# Tuning a minibinder against a rubrerythrin-domain protein

The target is a rubrerythrin diiron-binding domain-containing protein from Eubacteriales, possibly just one domain of it. The site is a mostly helical surface of hydrophobic, polar and charged residues.

Target sequence: MDNKKGLVITNRDRVLRAWQNSTELVRDYQAYAHEIDDKELASLFAQYAEDEAFHASKLLELLL

Starting 87-residue minibinder: SEAVEAARKALERYERIARFQLELAEKVLRKLKREAEEAGGEEKEEAERLLRAFQRAAREMERHQQELVRENRRRLRREEREAAAAQ

Structure prediction before any mutation:
Amino acid sequence: MDNKKGLVITNRDRVLRAWQNSTELVRDYQAYAHEIDDKELASLFAQYAEDEAFHASKLLELLL
Amino acid sequence: SEAVEAARKALERYERIARFQLELAEKVLRKLKREAEEAGGEEKEEAERLLRAFQRAAREMERHQQELVRENRRRLRREEREAAAAQ
Repeated sequence: MDNKKGLVITNRDRVLRAWQNSTELVRDYQAYAHEIDDKELASLFAQYAEDEAFHASKLLELLL
Repeated sequence: SEAVEAARKALERYERIARFQLELAEKVLRKLKREAEEAGGEEKEEAERLLRAFQRAAREMERHQQELVRENRRRLRREEREAAAAQ
């Protein structure tokens, strides 16, 4: 019985983890853009949310 | 007003992001389900683990995206009421 099998991280596991992280950033950046009164800074986070959503999409495509 | 238009554009942005992410996640979900159905032996266990992990992450993402869209819809409606009251 090999207990270390549960410790193996596959490349698809790495992709899934990266996708989760990217979607959390999208959520955070969207929240910052909504909450921040500084219009220029809020606009930056809104743009970063779109950029990170693009990254998340590319990661998802790797699981197709 | 400027506030109403800004709120409308923010809503459109959030809706675009949510729609694109949810549609793509649905395609991945279907593929992972097929892989888990077709796999055998040790490969099946791995495919099922990946499927369950993806399902949990996708449901969490969907919930957050839908909440944000709903929050922005309420914000737009509030801005519209405030702009009308200022007339």

All structures and binding effects here are computed, not measured. Each mutant is built from and compared with the template, the best design so far.

## Leucine 50 to phenylalanine

Leu50, on binder helix 2, rests against target Arg12. Does phenylalanine here raise predicted binding?

It does, and this mutant becomes the template. Phe50 reaches target Asp13 and Leu16 as well as Arg12, so the larger ring probably covers more surface.

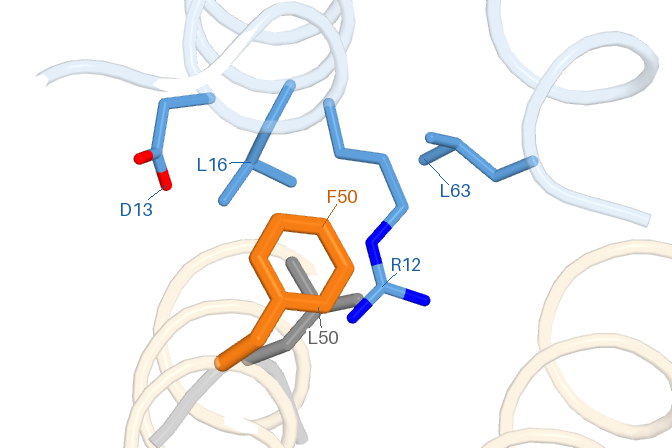
Leucine 50 to phenylalanine (old side chain gray, new orange), with target Arg12, Asp13, Leu16 and Leu63 in blue. The close-ups each come from a single predicted structure, whose polar contacts are dashed; the text follows the consensus of the predictions, so the two can differ.

## Leucine 24 to isoleucine, alanine 25 to glycine

On binder helix 1, Leu24 touches target Leu60 and Glu61, while Ala25 grazes Leu60. Is the prediction for isoleucine and glycine a gain, loss or wash?

A wash. Ile24 adds target Leu64, but binder Gln21 loses its hydrogen bond to target Ser57, so the effects may cancel.

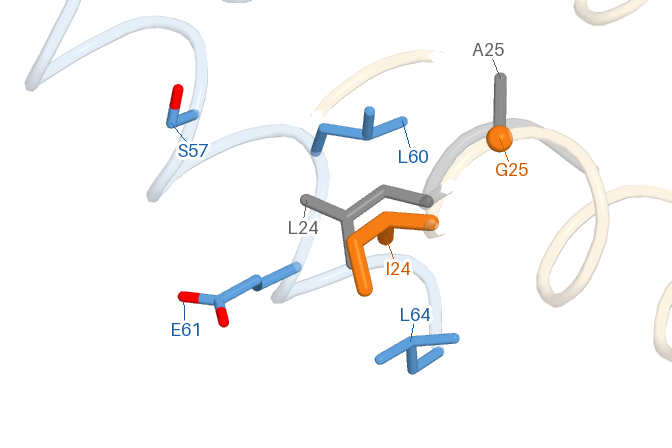
Leucine 24 to isoleucine and alanine 25 to glycine, with target Ser57, Leu60, Glu61 and Leu64.

## Leucine 32 to aspartate

Leu32, on binder helix 1, hardly reaches target Arg12. Is modelled binding diminished with aspartate?

No, it is about the same. Asp32 forms a salt bridge with Arg12 while binder Glu35 loses its own, apparently trading one charge pair for another.

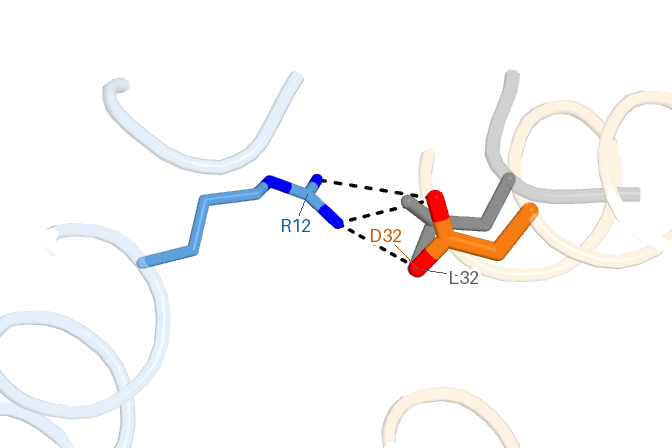
Leucine 32 to aspartate, with target Arg12.

## Leucine 68 to asparagine

Leu68, on binder helix 2, lies against target Val26, Arg27 and Gln30. Could asparagine boost predicted affinity?

No, it likely stays level. Asn68 touches only Gln30, but a hydrogen bond there may offset the lost packing.

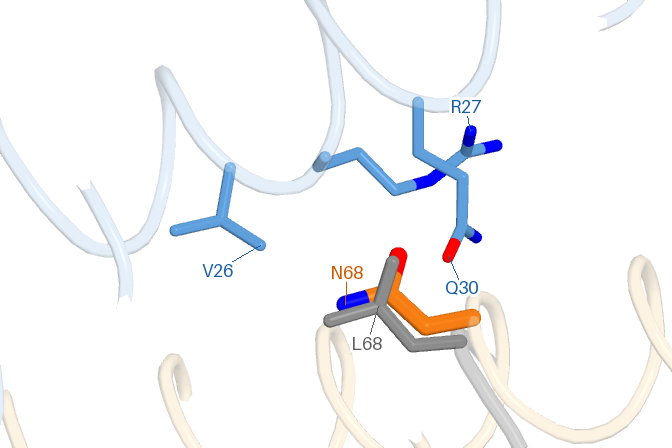
Leucine 68 to asparagine, with target Val26, Arg27 and Gln30.

## Lysine 31 to tyrosine, phenylalanine 50 to arginine

Lys31, on binder helix 1, touches target Leu64 and hydrogen-bonds to its backbone. Binder Phe50 covers target Arg12, Asp13 and Leu16. Do tyrosine and arginine raise computed binding?

They don't; they lower it sharply, and the binder shifts position. Tyr31 touches target Arg12 and Leu64 and bonds to the Arg12 backbone. Arg50 gives up Asp13 and Leu16 and puts positive charge beside Arg12. Repulsion and lost packing are plausible causes, though neither change is tested alone.

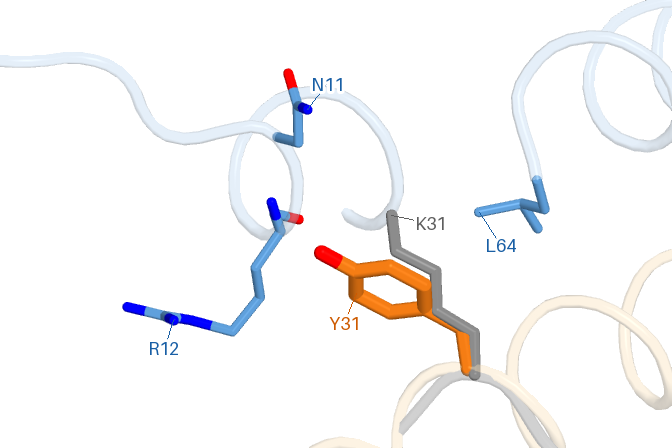
Lysine 31 to tyrosine, with the old binder overlaid on the new pose, near target Asn11, Arg12 and Leu64.

## Glutamate 42 to aspartate, phenylalanine 54 to histidine

On binder helix 2, Glu42 brushes target Lys5, and Phe54 nestles against target Trp19, Leu60 and Leu63. With aspartate and histidine: gain, loss or wash?

A large predicted loss. Asp42 gains a salt bridge to Lys5, but His54 keeps only Trp19. A smaller, polar ring probably suits this hydrophobic patch poorly, although the two changes cannot be separated.

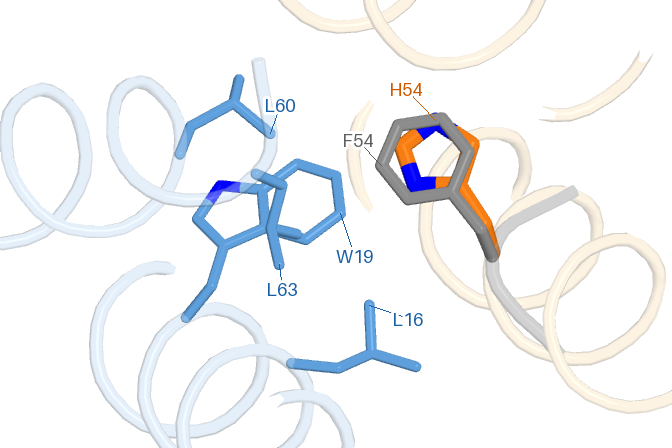
Phenylalanine 54 to histidine, with target Leu16, Trp19, Leu60 and Leu63.

## Lysine 31 to histidine, glutamine 65 to aspartate

Binder Lys31 touches and hydrogen-bonds to target Leu64, while Gln65, on binder helix 2, has no lasting contact. Is predicted binding diminished with histidine and aspartate?

No, it is enhanced, and both changes enter the template. His31 stays against Leu64 without the hydrogen bond, and Asp65 forms a salt bridge with target Arg27. Either that bridge or less positive charge near target Arg12 could help.

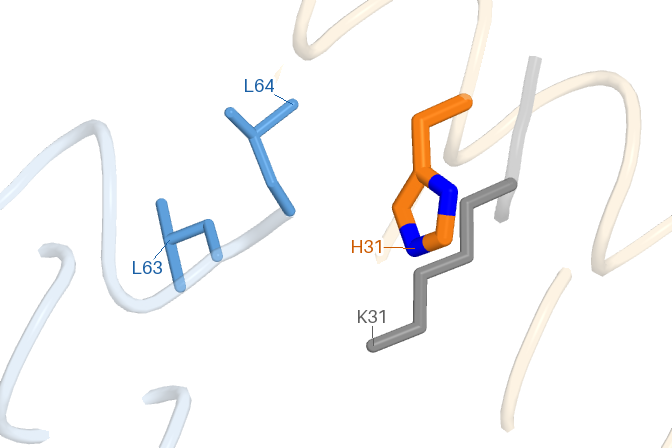
Lysine 31 to histidine, with target Leu63 and Leu64.

## Alanine 53 to isoleucine

Ala53, on binder helix 2, just reaches target Leu16. Could isoleucine boost modelled affinity?

No, it likely holds steady. Ile53 settles against Leu16, perhaps adding little where binder Phe50 already supplies bulk nearby.

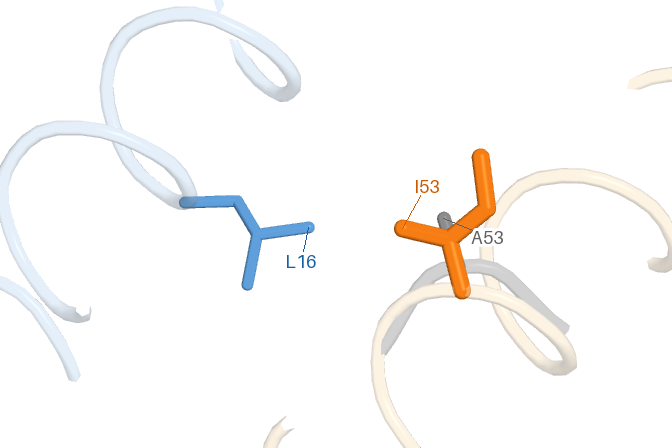
Alanine 53 to isoleucine, with target Leu16.

## Glutamine 21 to histidine

Gln21, on binder helix 1, hydrogen-bonds to target Ser57 and the backbone of target Ala53. Does histidine raise predicted binding?

It doesn't; it lowers it. His21 leans on target Ser57 and Leu60 but makes neither bond. The rigid ring may fit here less well than a flexible amide.

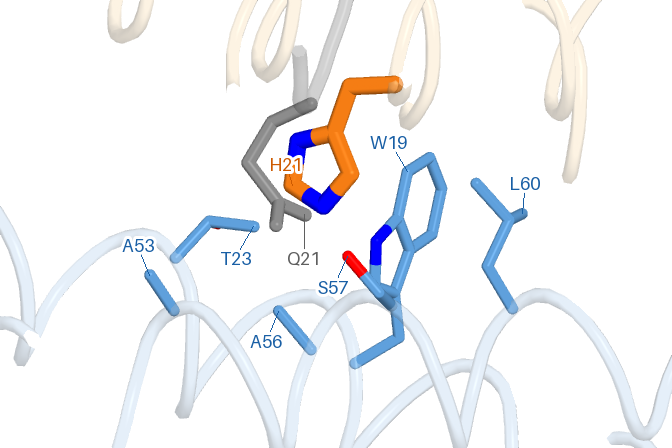
Glutamine 21 to histidine, with target residues including Ala53, Ser57 and Leu60.

## Tyrosine 14 to serine, leucine 24 to glutamine

On binder helix 1, Tyr14 touches target Gln30 and hydrogen-bonds to the backbone of Gln30 and Ala31. Binder Leu24 meets target Ser57 and Leu60. Are serine and glutamine a gain, loss or wash?

A predicted gain, and the template takes both. Ser14 has a backbone hydrogen bond with Gln30, while Gln24 only skims Ser57 and Leu60. These lighter contacts do not explain the gain. The helix may seat differently, since binder Ile17 now meets Gln30 and binder Phe20 meets Ser57, although binder Gln21 loses both hydrogen bonds.

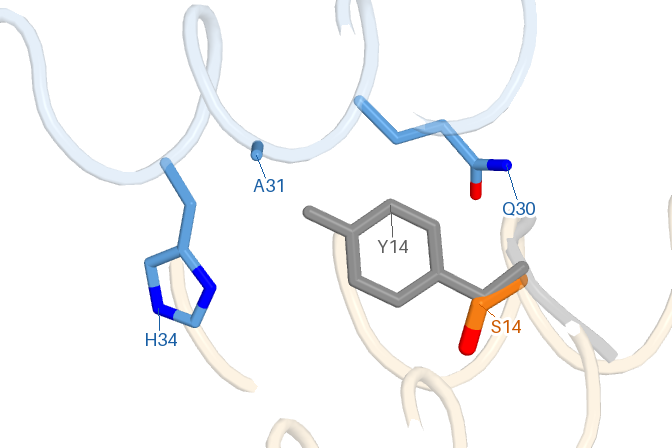
Tyrosine 14 to serine, with target Gln30, Ala31 and His34.

## Phenylalanine 20 to isoleucine, glutamate 35 to aspartate

On binder helix 1, Phe20 rests on target Ser57, and Glu35 forms a salt bridge with target Arg12. Is computed binding diminished with isoleucine and aspartate?

Yes, it is. Ile20 scarcely meets Ser57, and Asp35 has no stable partner. Both may be too short, though their shares of the loss are unknown.

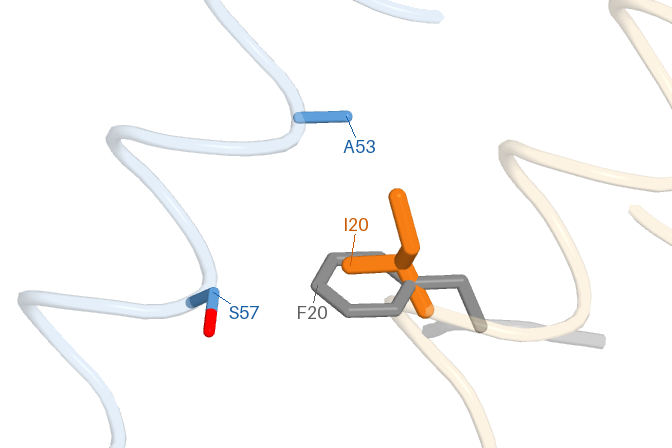
Phenylalanine 20 to isoleucine, with target Ala53 and Ser57.

## Asparagine 72 to threonine

Asn72, on binder helix 2, grazes target His34. Could threonine boost predicted affinity?

No, it likely stays level. Thr72 makes no persistent contact, suggesting a peripheral position.

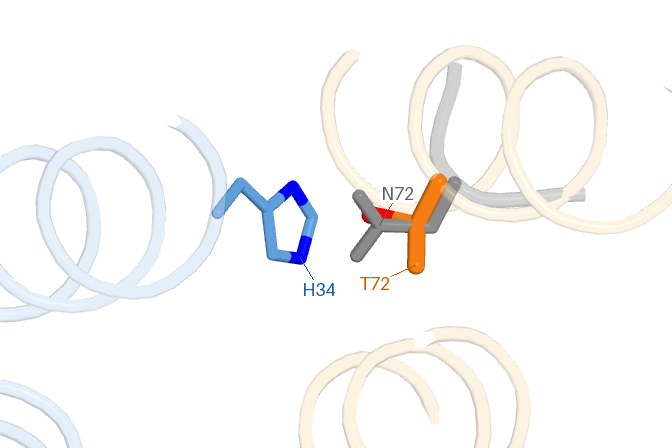
Asparagine 72 to threonine, with target His34.

## Isoleucine 17 to leucine, aspartate 65 to alanine

Ile17, on binder helix 1, touches target Val26 and Gln30, and binder Asp65 pairs with target Arg27. Do leucine and alanine raise modelled binding?

They don't; it is flat. Leu17 meets target Gln30, Ala49 and Glu50, while Ala65 loses the salt bridge. That bridge may be dispensable, unless Leu17 compensates.

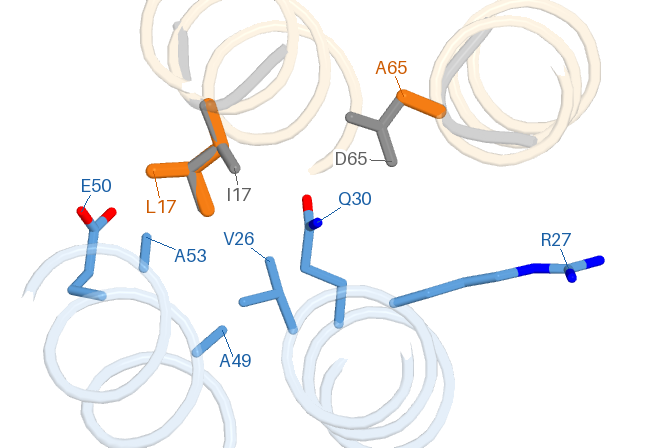
Isoleucine 17 to leucine and aspartate 65 to alanine, with target residues including Val26, Arg27, Gln30 and Glu50.

## Arginine 13 to glutamine, alanine 58 to valine

Arg13, on binder helix 1, forms a salt bridge with target Glu50. Ala58, on binder helix 2, brushes target Trp19. With glutamine and valine: gain, loss or wash?

A predicted wash. Gln13 hydrogen-bonds to Glu50 and the backbone of target Ala46, plausibly replacing the bridge. Val58 still only brushes Trp19.

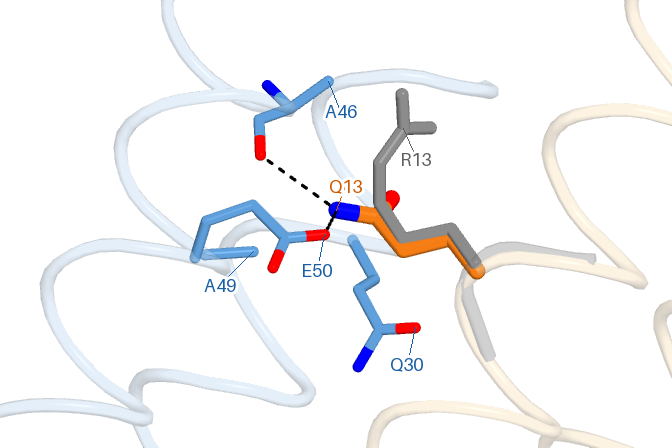
Arginine 13 to glutamine, with target Gln30, Ala46, Ala49 and Glu50.

## Isoleucine 17 to phenylalanine, asparagine 72 to threonine

Binder Ile17 contacts target Val26 and Gln30, and binder Asn72 skims target His34. Is predicted binding diminished with phenylalanine and threonine?

No, it is essentially unchanged. Phe17 lies against target Thr23, Val26 and Ala53, and Thr72 remains marginal. Since threonine alone is neutral, position 17 seems to tolerate a ring.

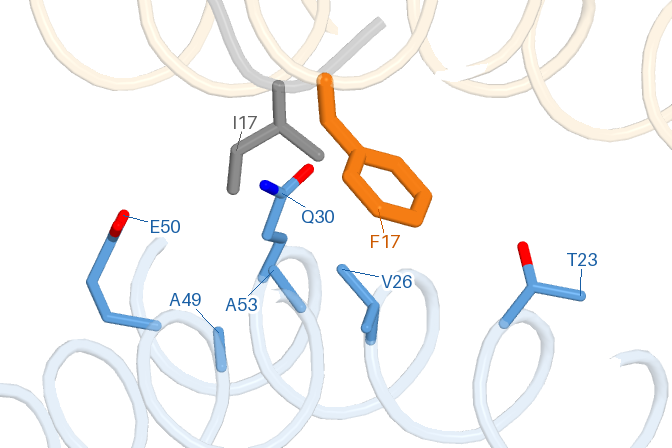
Isoleucine 17 to phenylalanine, with target residues including Thr23, Val26, Gln30 and Ala53.

## Leucine 68 to glutamine

Binder Leu68 sits against target Arg27 and Gln30. Could glutamine boost computed affinity?

No, it likely holds level. Gln68 keeps both contacts and hydrogen-bonds to Gln30 and the Arg27 backbone. As with asparagine, new bonds may merely replace those the amide would make with water.

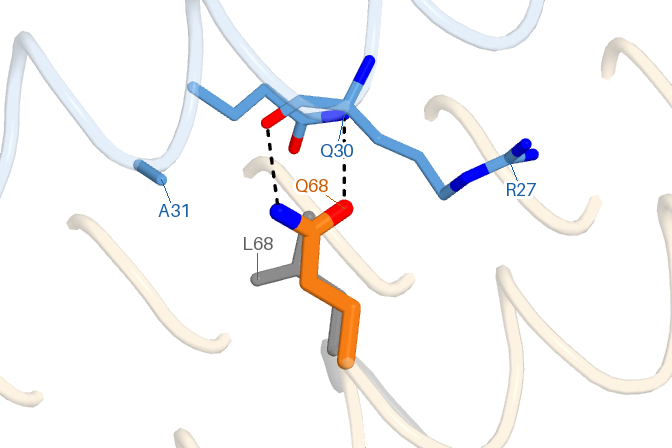
Leucine 68 to glutamine, with target Arg27, Gln30 and Ala31.

## Arginine 75 to lysine

Arg75, on binder helix 2, touches and hydrogen-bonds to target His34. Does lysine raise predicted binding?

It doesn't; the prediction is flat. Lys75 keeps the contact without the bond, suggesting that the bond contributes little.

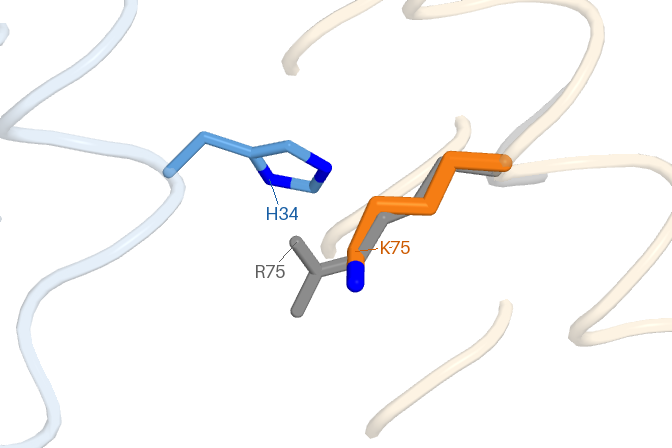
Arginine 75 to lysine, with target His34.

## Glutamate 60 to arginine

Glu60, on binder helix 2, lightly contacts target Gln20. Is arginine a gain, loss or wash?

A modelled wash. Arg60 forms a salt bridge with target Glu24, while binder Asp65 loses its bridge to target Arg27, possibly an even trade.

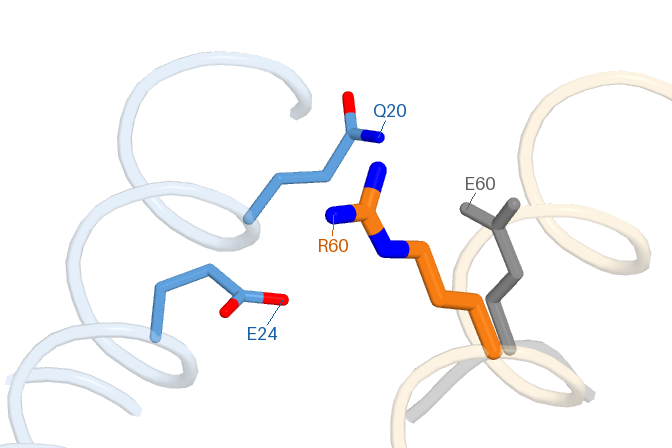
Glutamate 60 to arginine, with target Gln20 and Glu24.

## The best design and what this target favors

The final template carries tyrosine 14 to serine, leucine 24 to glutamine, lysine 31 to histidine, leucine 50 to phenylalanine and glutamine 65 to aspartate. Its predicted binding is far better than the starting design's, and its interface is modelled with confidence.

Final sequence: SEAVEAARKALERSERIARFQLEQAEKVLRHLKREAEEAGGEEKEEAERFLRAFQRAAREMERHDQELVRENRRRLRREEREAAAAQ

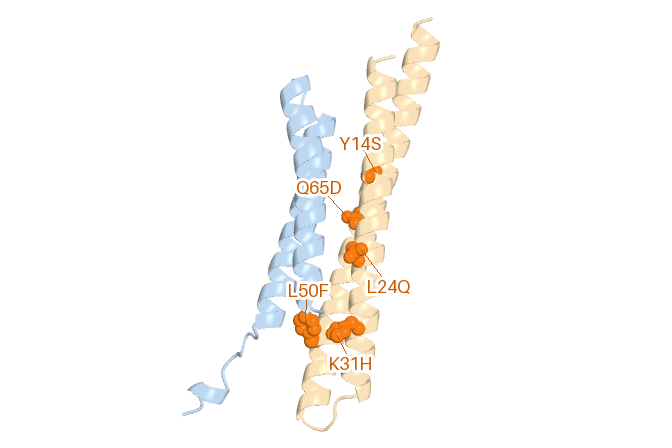
The final complex, with the target pale blue, the binder pale orange and side chains that differ from the start as orange spheres.

The predictions favor large hydrophobic rings at binder positions 50 and 54, which together cover target Leu16, Trp19, Leu60 and Leu63. Phe50 is the only change predicted to help when made alone. Binder Val28, Ala57 and Met61 extend this packing but are not varied.

Along binder helix 1, the predictions favor phenylalanine at 20, glutamine over histidine at 21, and a glutamate at 35 long enough to reach target Arg12. They also favor two binder pairs whose members are not added separately: Ser14 with Gln24, and His31 with Asp65. Position 17 appears to accept several hydrophobic shapes, and 68 accepts leucine or an amide. New salt bridges from 32 or 60 bring no expected gain.

The changes to avoid, each inferred from a double mutant, are positive charge at 50 beside target Arg12, a polar ring at 54, and shorter side chains at 20 and 35.